# Side chains at the interface of a minibinder and an ImmA/IrrE peptidase

A glutamate set between two histidines, in the HExxH motif typical of zinc peptidases, was the most distinctive residue of this site. The target was an ImmA/IrrE family metallo-endopeptidase from Scatolibacter rhodanostii, and the binder was a 66-residue minibinder. Binding was never measured; all structures and outcomes here came from prediction.

Target sequence: MVELNTIFADMEAEKVSLFPYEVGEEKSVTLEMNNQYAIFLDTFRVKTVTETKWILAHELGHCATGCTHKVSSSLDLVEKHEYKANRWAIERYIPFEKLSVAIQEGYAEKWQLAEYFDMPESFIEKALNYYFVTKQRKLA

Starting binder: QKNLSAKTKKKIALAIVKFWKHIDSDDDEYLDKLKEKLEKIPDEEAVKIYFRLFDDFKDVKIILSK

A model of the two together, with the target as the first chain:
């Protein structure tokens, strides 16, 4: 189970500030200025702790890998940065060892793994694709 | 980049000002005036300041979460 307090501790360790903020059409925005990072999170649009954990884990992945870009950045660079950020968040919060144990204990469906980790199914799907399709890992 | 509305770009410009004040107190008077200007002008005019913040006024980088 991924705890929100673990993500807050990781944000503190990465020197990332958090601001509650109504961003309009976006659920969050992450800014980099002078080698410092801030996550602006729309607490009116993001309604669950589970979704909050996913958004913060993902945004923190951008901060931890330094994968930010200018507003004019190319689509190819944006996609590269998303991959690196997602990789960081997956490896930190859904480590393969814990994922393997959960699957071997019978949590084999995406909804079961989402419940096991208390993270959205969409994040579980990203983790499964990363480990088993992209990295071609095998269960022991 | 994304097809952000002018209203959303104005909100992001205000977030940049808020973050700037957080990291650099020496600019408080300038940043207060910039915040007041952004709050008073039409959304379409705020879009110009939005783009300038990324390129001309402060070297700012951004990630938009879907």
């Amino acid at each position: 189970m991924v705890e929100l307090n673990t993500i807050f501790a990781d944000m503190e360790a990465e020197k990332v500030s958090l601001f509650p903020y109504e961003v309009g059409e976006e659920k969050s925005v992450t800014l980099e200025m002078n080698n410092q990072y801030a996550i602006f999170l729309d607490t009116f649009r993001v309604k669950t702790v589970t979704e909050t954990k996913w958004i913060l884990a993902h945004e923190l992945g951008h901060c931890a890998t330094g994968c930010t870009h200018k507003v004019s950045s190319s689509l190819d660079l944006v996609e590269k940065h998303e991959y690196k950020a997602n990789r960081w968040a997956i490896e930190r919060y859904i480590p393969f060892e814990k994922l393997s144990v959960a699957i071997q204990e019978g949590y084999a469906e995406k909804w079961q793994l989402a419940e096991y980790f208390d993270m959205p199914e969409s994040f579980i799907e990203k983790a499964l694709n990363y480990y088993f399709v992209t990295k071609q890992r095998k269960l022991a | 980049q994304k097809n952000l509305s002018a209203k959303t770009k104005k909100k992001i410009a205000l977030a940049i000002v808020k973050f700037w004040k957080h990291i650099d107190s020496d600019d408080d008077e300038y940043l207060d005036k910039l915040k007041e200007k952004l709050e008073k002008i039409p959304d379409e005019e705020a879009v110009k300041i939005y783009f300038r913040l990324f390129d001309d006024f402060k070297d700012v980088k951004i990630i938009l979460s879907k």

The motif's glutamate was target Glu59, flanked by His58 and His62. The binder's C-terminal strand ran beside it, pairing with target Thr30 and Glu32 on one side and His69 on the other. The binder's first helix lay across the target's sheet and an acidic loop running from Tyr21 to Glu26. Every substitution was made in the binder, and each design was compared with its parent, the best design up to that point.

Design 1. With K11R and L64V, predicted binding was improved. In the first helix, Lys11 had formed a salt bridge with target Glu22. Arg11 instead hydrogen-bonded to that residue's backbone and lay against target Tyr21, as suits a flat guanidinium group. In the strand, position 64 exchanged target Val29 for Glu26, and binder Ser65 gained a backbone hydrogen bond with target Lys27. Either substitution could have been responsible, and both were carried forward.

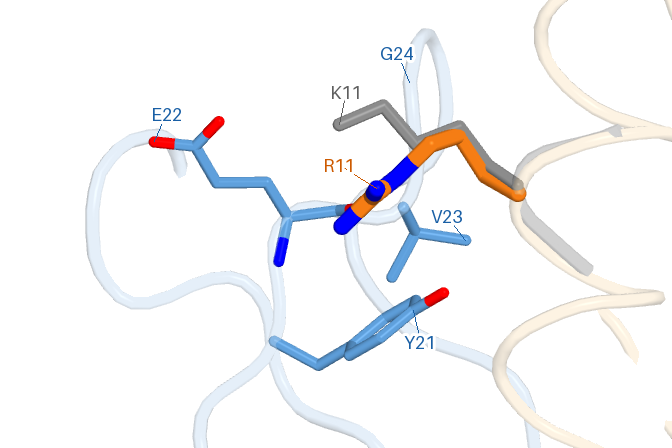
K11R beside target Tyr21, Glu22 and Val23, with the old side chain gray, the new one orange and target residues blue. Dashes in these pictures mark polar contacts in a single prediction; the description keeps to bonds found in a majority of the models.

Design 2. I63L was predicted to be neutral. Leucine preserved the backbone pairing with target Thr30 and the contact with His62, but gave up Thr68 and His69. Those side-chain contacts seemed dispensable, and the parent was retained.

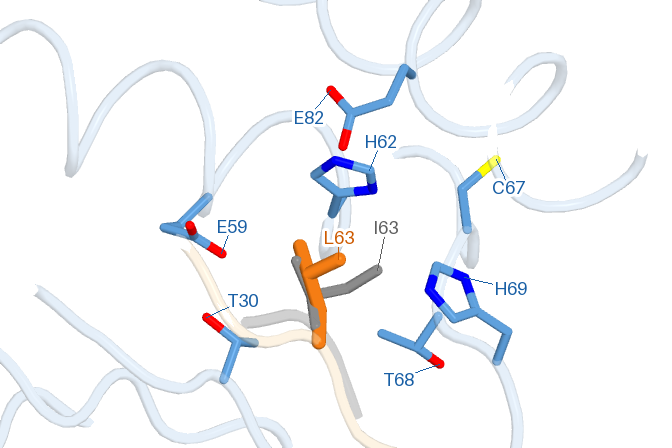
I63L among target Thr30, His62, Thr68 and His69.

Design 3. I63S left predicted binding unchanged and was not adopted. Serine also lost target Thr68 and His69, but held the pairing with Thr30 and added a hydrogen bond to His62. A large hydrophobic side chain was apparently not required here.

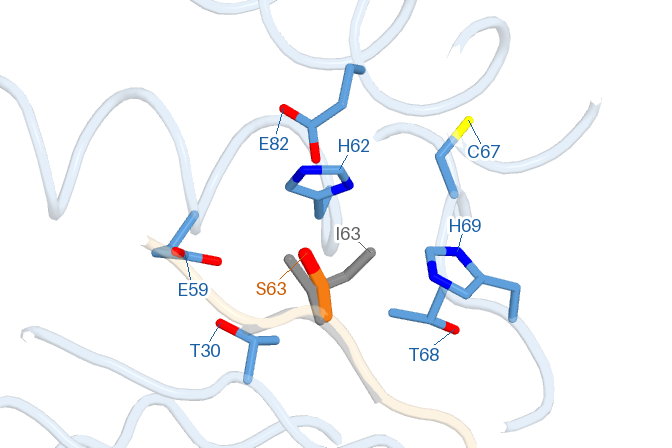
I63S near target Thr30, Glu59 and His62.

Design 4. For L4H with R11Y, the predicted effect was negative, and the parent stayed. His4 rested on target Glu26 as leucine had. Tyr11 lay along target Glu22 to Gly24, without arginine's links to Tyr21 or the Glu22 backbone. Binder Ala15 also lost its hydrogen bond to target Tyr21, and binder Ser65 its pairing with target Lys27. This suggested a poorer fit at position 11, although His4 could not be excluded.

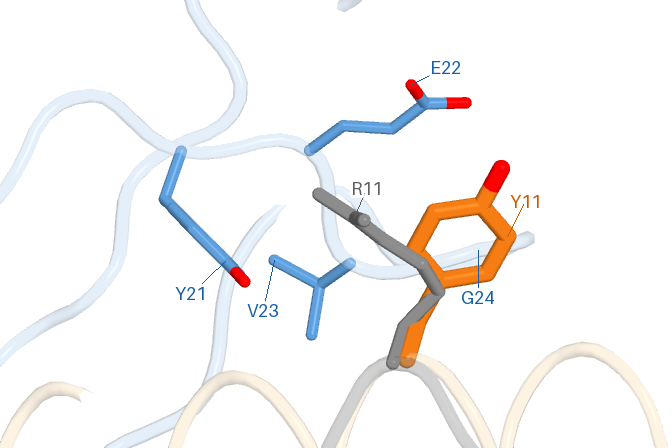
R11Y against target Tyr21, Glu22, Val23 and Gly24.

Design 5. L4V and F51L together were predicted to be neutral. Leu4 had touched target Glu26, and Phe51, in the third helix, had touched target Val71. Neither smaller replacement kept a steady contact, which suggested that these positions were peripheral. The pair was not kept.

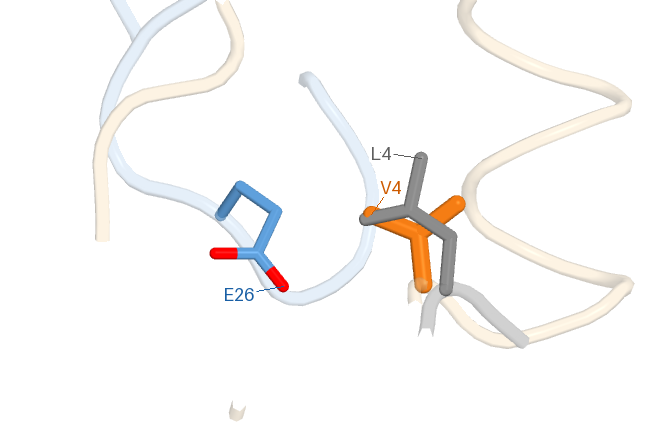
L4V near target Glu26.

Design 6. Predicted binding was unchanged by L14V. Leu14, in the first helix, had only grazed target Tyr21, whereas valine settled against it. The added contact brought no evident benefit, and leucine remained.

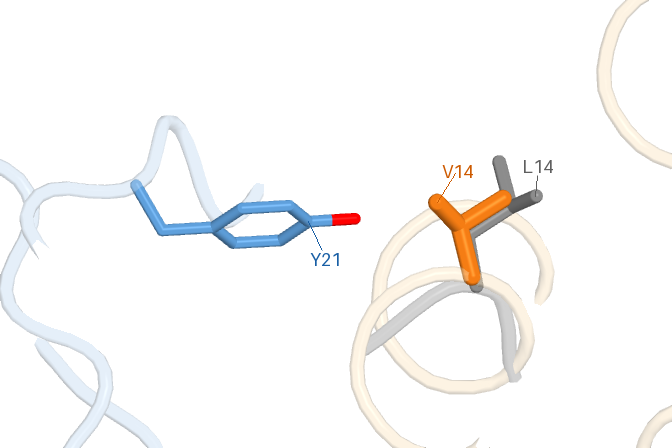
L14V beside target Tyr21.

Design 7. I23T with D59E had no clear predicted effect, so the parent stood. At the end of the first helix, the smaller, more polar threonine kept target Gln36 but lost Met33. In the loop before the binder's strand, glutamate reached toward target Asn34 but, like aspartate, only brushed the surface.

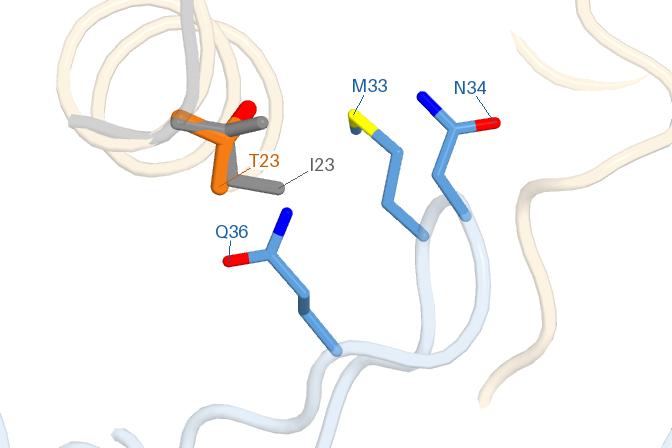
I23T near target Met33, Asn34 and Gln36.

Design 8. I63V was predicted to be beneficial and entered the parent. Valine retained the pairing with target Thr30 and the contacts with His62 and Thr68, while losing His69. The contacts alone did not explain the gain. One possibility was that valine combined the β-branching that favors strands, absent from leucine and serine, with an easier fit than isoleucine.

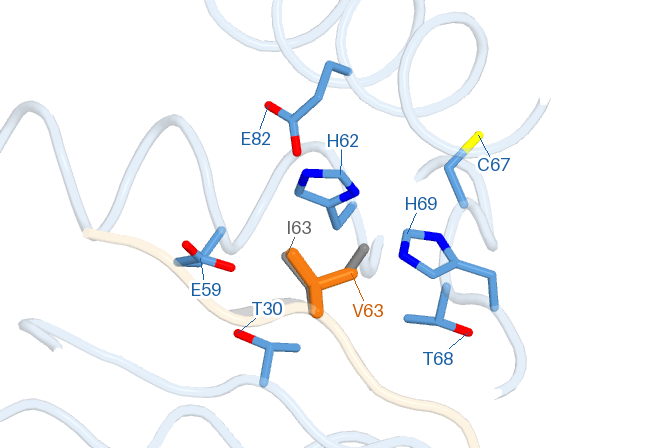
I63V among target Thr30, His62, Thr68 and His69.

Design 9. T8S proved neutral in the prediction and was set aside. Near the start of the first helix, both residues hydrogen-bonded to the backbone of target Glu25, presumably through their hydroxyl groups. Serine also bonded to target Glu26, but an exposed hydrogen bond competes with water and may add little.

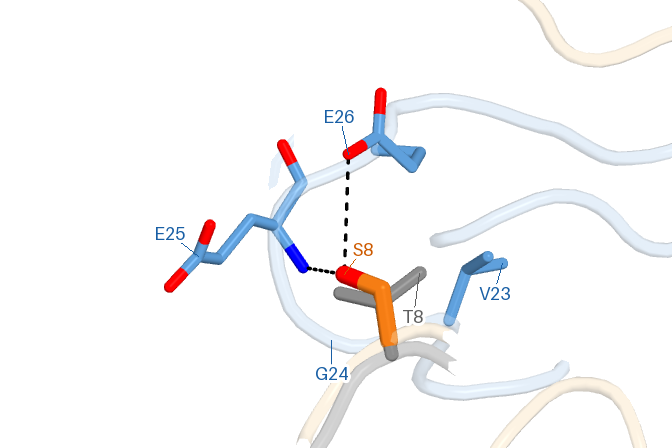
T8S beside target Glu25 and Glu26.

Design 10. After K66R, predicted binding was unchanged. At the binder's C-terminus, both lysine and arginine only skimmed target Glu26 and Lys27. The charge was the same and no firm contact formed, so the parent kept its lysine.

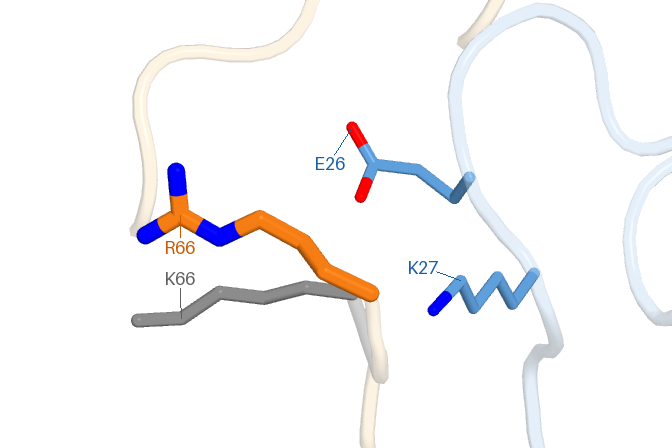
K66R near target Glu26 and Lys27.

Design 11. The predicted effect of V60L with K61R was positive, and both were carried forward. Leu60 stayed on target Met33 and gained a backbone hydrogen bond to Lys70. At the start of the binder's strand, Arg61 kept lysine's pairing with target Glu32, reached Lys70, and added hydrogen bonds to Thr68 and its backbone. Arginine's more numerous donors plausibly suited this loop, but the substitutions were not tested separately.

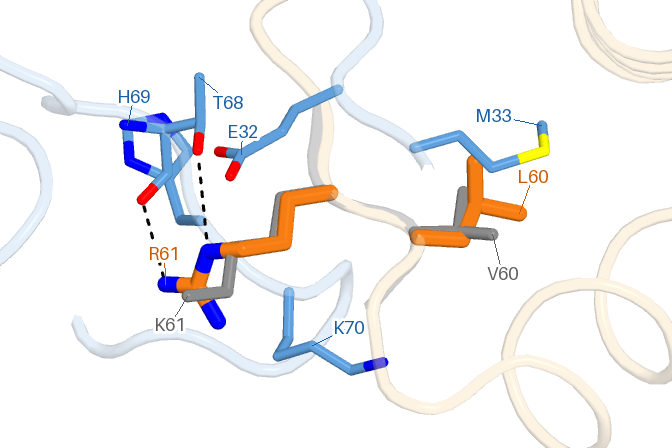
V60L and K61R beside target Glu32, Met33, Thr68, His69 and Lys70.

Design 12. Q1R with F19I reduced predicted binding, and the pair was dropped. At the N-terminus, Arg1 made hydrogen bonds to the backbone of target Val71 and Ser73, where glutamine had made only glancing contact. In the first helix, Phe19 had spread across target Leu31 to Met33, Gln36 to Ala38, and Phe40. Isoleucine reached only Leu31, Met33 and Ala38. Poorer coverage of this largely hydrophobic patch was the likelier cause.

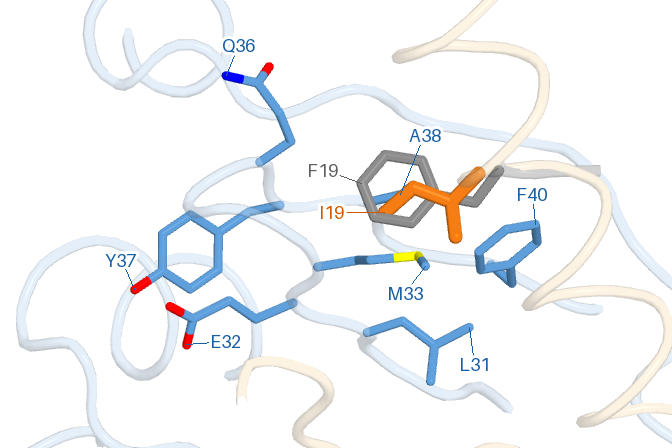
F19I over target Leu31, Met33, Gln36, Tyr37, Ala38 and Phe40.

Design 13. W20L improved predicted binding and became part of the parent. Leucine, in the first helix, contacted target Met33 as tryptophan had, and binder Phe57 and Asp59 now joined it there. Removing the bulky indole may have let the binder close around the methionine. The gain came even though binder Leu60 lost its hydrogen bond to target Lys70, and binder Arg61 its bond to the backbone of target Thr68.

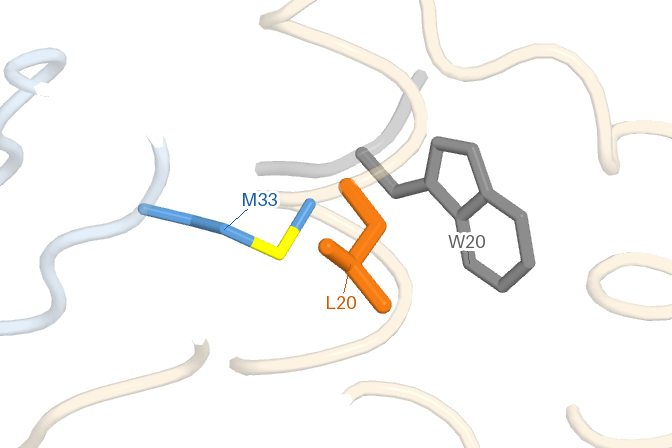
W20L against target Met33.

Design 14. Q1L with D59N was predicted to be neutral and was not retained. Leu1 still touched target Val71 but lacked the backbone hydrogen bond that Gln1 made in this parent. Asn59 stayed on target Met33 and added a hydrogen bond to Asn34. The changes may have cancelled, or both may have been minor.

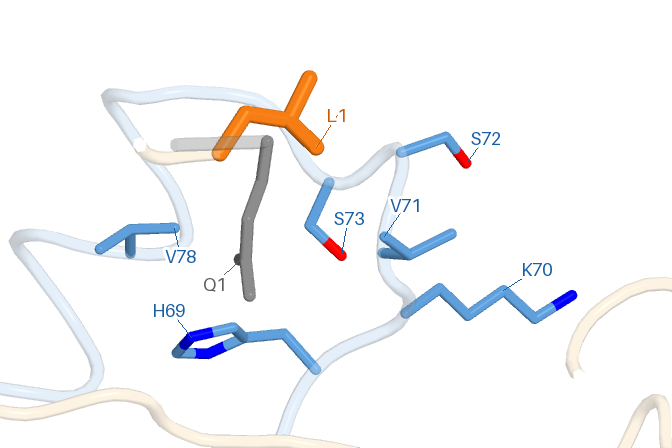
Q1L near target His69, Val71 and Ser73.

Design 15. Predicted binding was reduced by R11Y with I62M, leaving the parent in place. Tyrosine again lacked arginine's links to target Tyr21 and the Glu22 backbone, and binder Ala15 again lost its hydrogen bond to Tyr21. In the strand, Met62 kept target Val29, Leu31 and the pairing with His69, but lost Val71. The repeated pattern cast suspicion on Tyr11, although it was never tested alone.

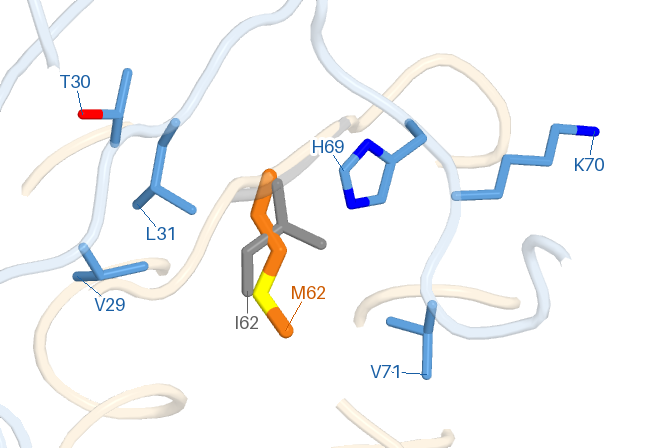
I62M among target Val29, Leu31, His69 and Val71.

Design 16. R11K with V63E was predicted to be deleterious and was discarded. Lys11 recovered the salt bridge with target Glu22 but no longer lay against Tyr21. Glu63 kept the pairing with target Thr30, lost Thr68, and brought a negative charge close to Glu59 and Glu82. Repulsion was plausible, since uncharged residues had been tolerated here, but the return to lysine may also have contributed.

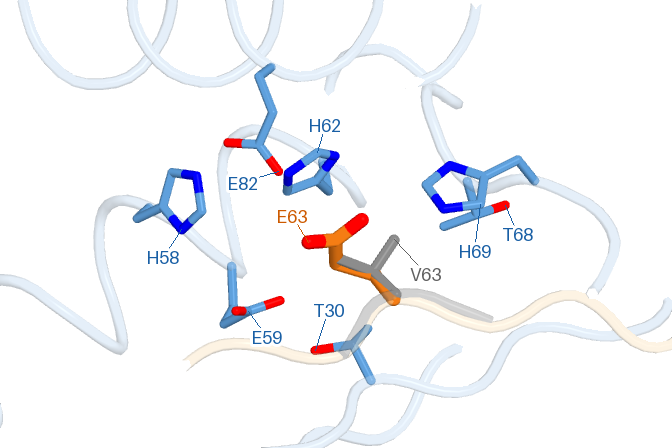
V63E near target His58, Glu59, His62 and Glu82.

Design 17. For I12K with R61D the predicted effect was negative, and neither was kept. In the first helix, Lys12 remained on target Val29 and formed a salt bridge with Glu26. Asp61 replaced arginine's like-charge approach to target Lys70 with a salt bridge, but now sat near the acidic Glu32. Binder Leu20 also lost target Met33. The new salt bridges may have been outweighed by repulsion, or by placing a charge against Val29.

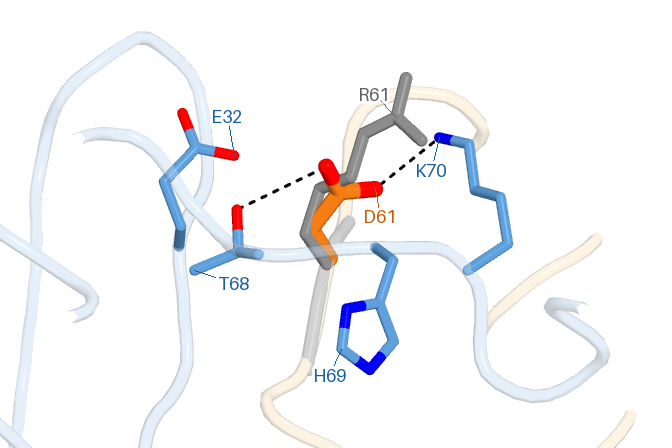
R61D among target Glu32, Thr68, His69 and Lys70.

Design 18. T8S, made in the current parent, again left predicted binding unchanged. Serine kept the hydrogen bond to the backbone of target Glu25 and added one to Glu26, while binder Ile12 gained contact with target Val23. Either small hydroxyl residue seemed adequate, and threonine remained.

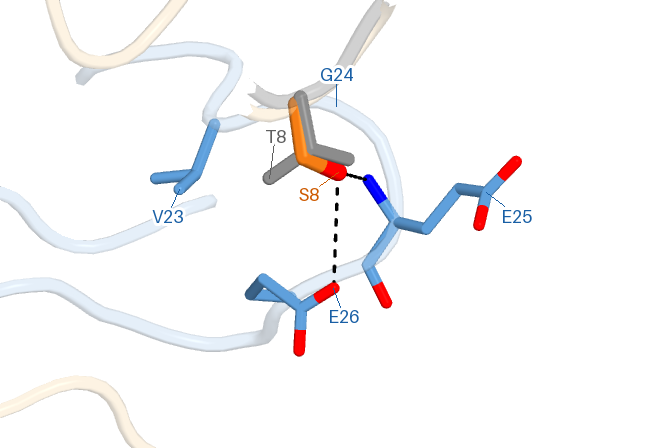
T8S beside target Val23, Glu25 and Glu26.

The best overall was design 13, which carried K11R, W20L, V60L, K61R, I63V and L64V. Its predicted binding was greatly improved over the start, and its interface was modelled with confidence.

Final binder: QKNLSAKTKKRIALAIVKFLKHIDSDDDEYLDKLKEKLEKIPDEEAVKIYFRLFDDFKDLRIVVSK

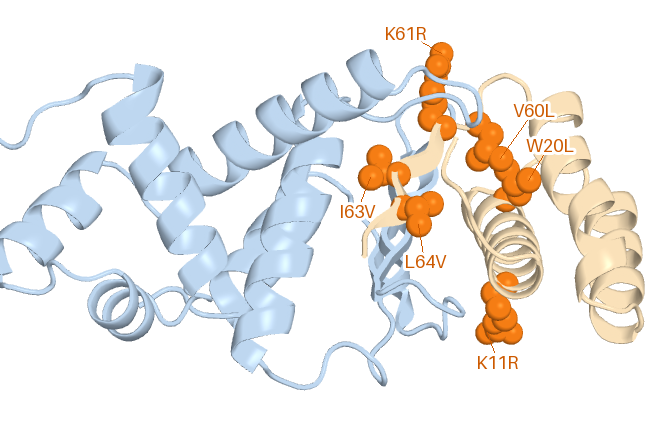
The final complex, with the target pale blue, the binder pale orange and the side chains that differ from the start as orange spheres.

For this target, the predictions favored a binder strand paired by its backbone with target Lys27, Ser28, Thr30, Glu32 and His69. Its preferred side chains were Ile62 against target Val29, Leu31 and Val71, and a compact Val63 beside target His62. In the first helix, they favored a broad aromatic Phe19 on the target's sheet and leucine over tryptophan at position 20, next to target Met33. They also favored Arg11 by target Tyr21 with Val64, and Arg61 by target Thr68 with Leu60, although each pair's benefit could not be divided. Binder positions 4, 8, 14, 23, 51, 59 and 66 appeared tolerant.

The features to avoid, all inferred from paired substitutions, were acidic residues at binder positions 61 and 63, near the target's glutamates, tyrosine at 11, and loss of the ring at 19. Lysine at 12 and methionine at 62 also remained suspect. An extra hydrogen bond or salt bridge was not in itself enough to improve predicted binding.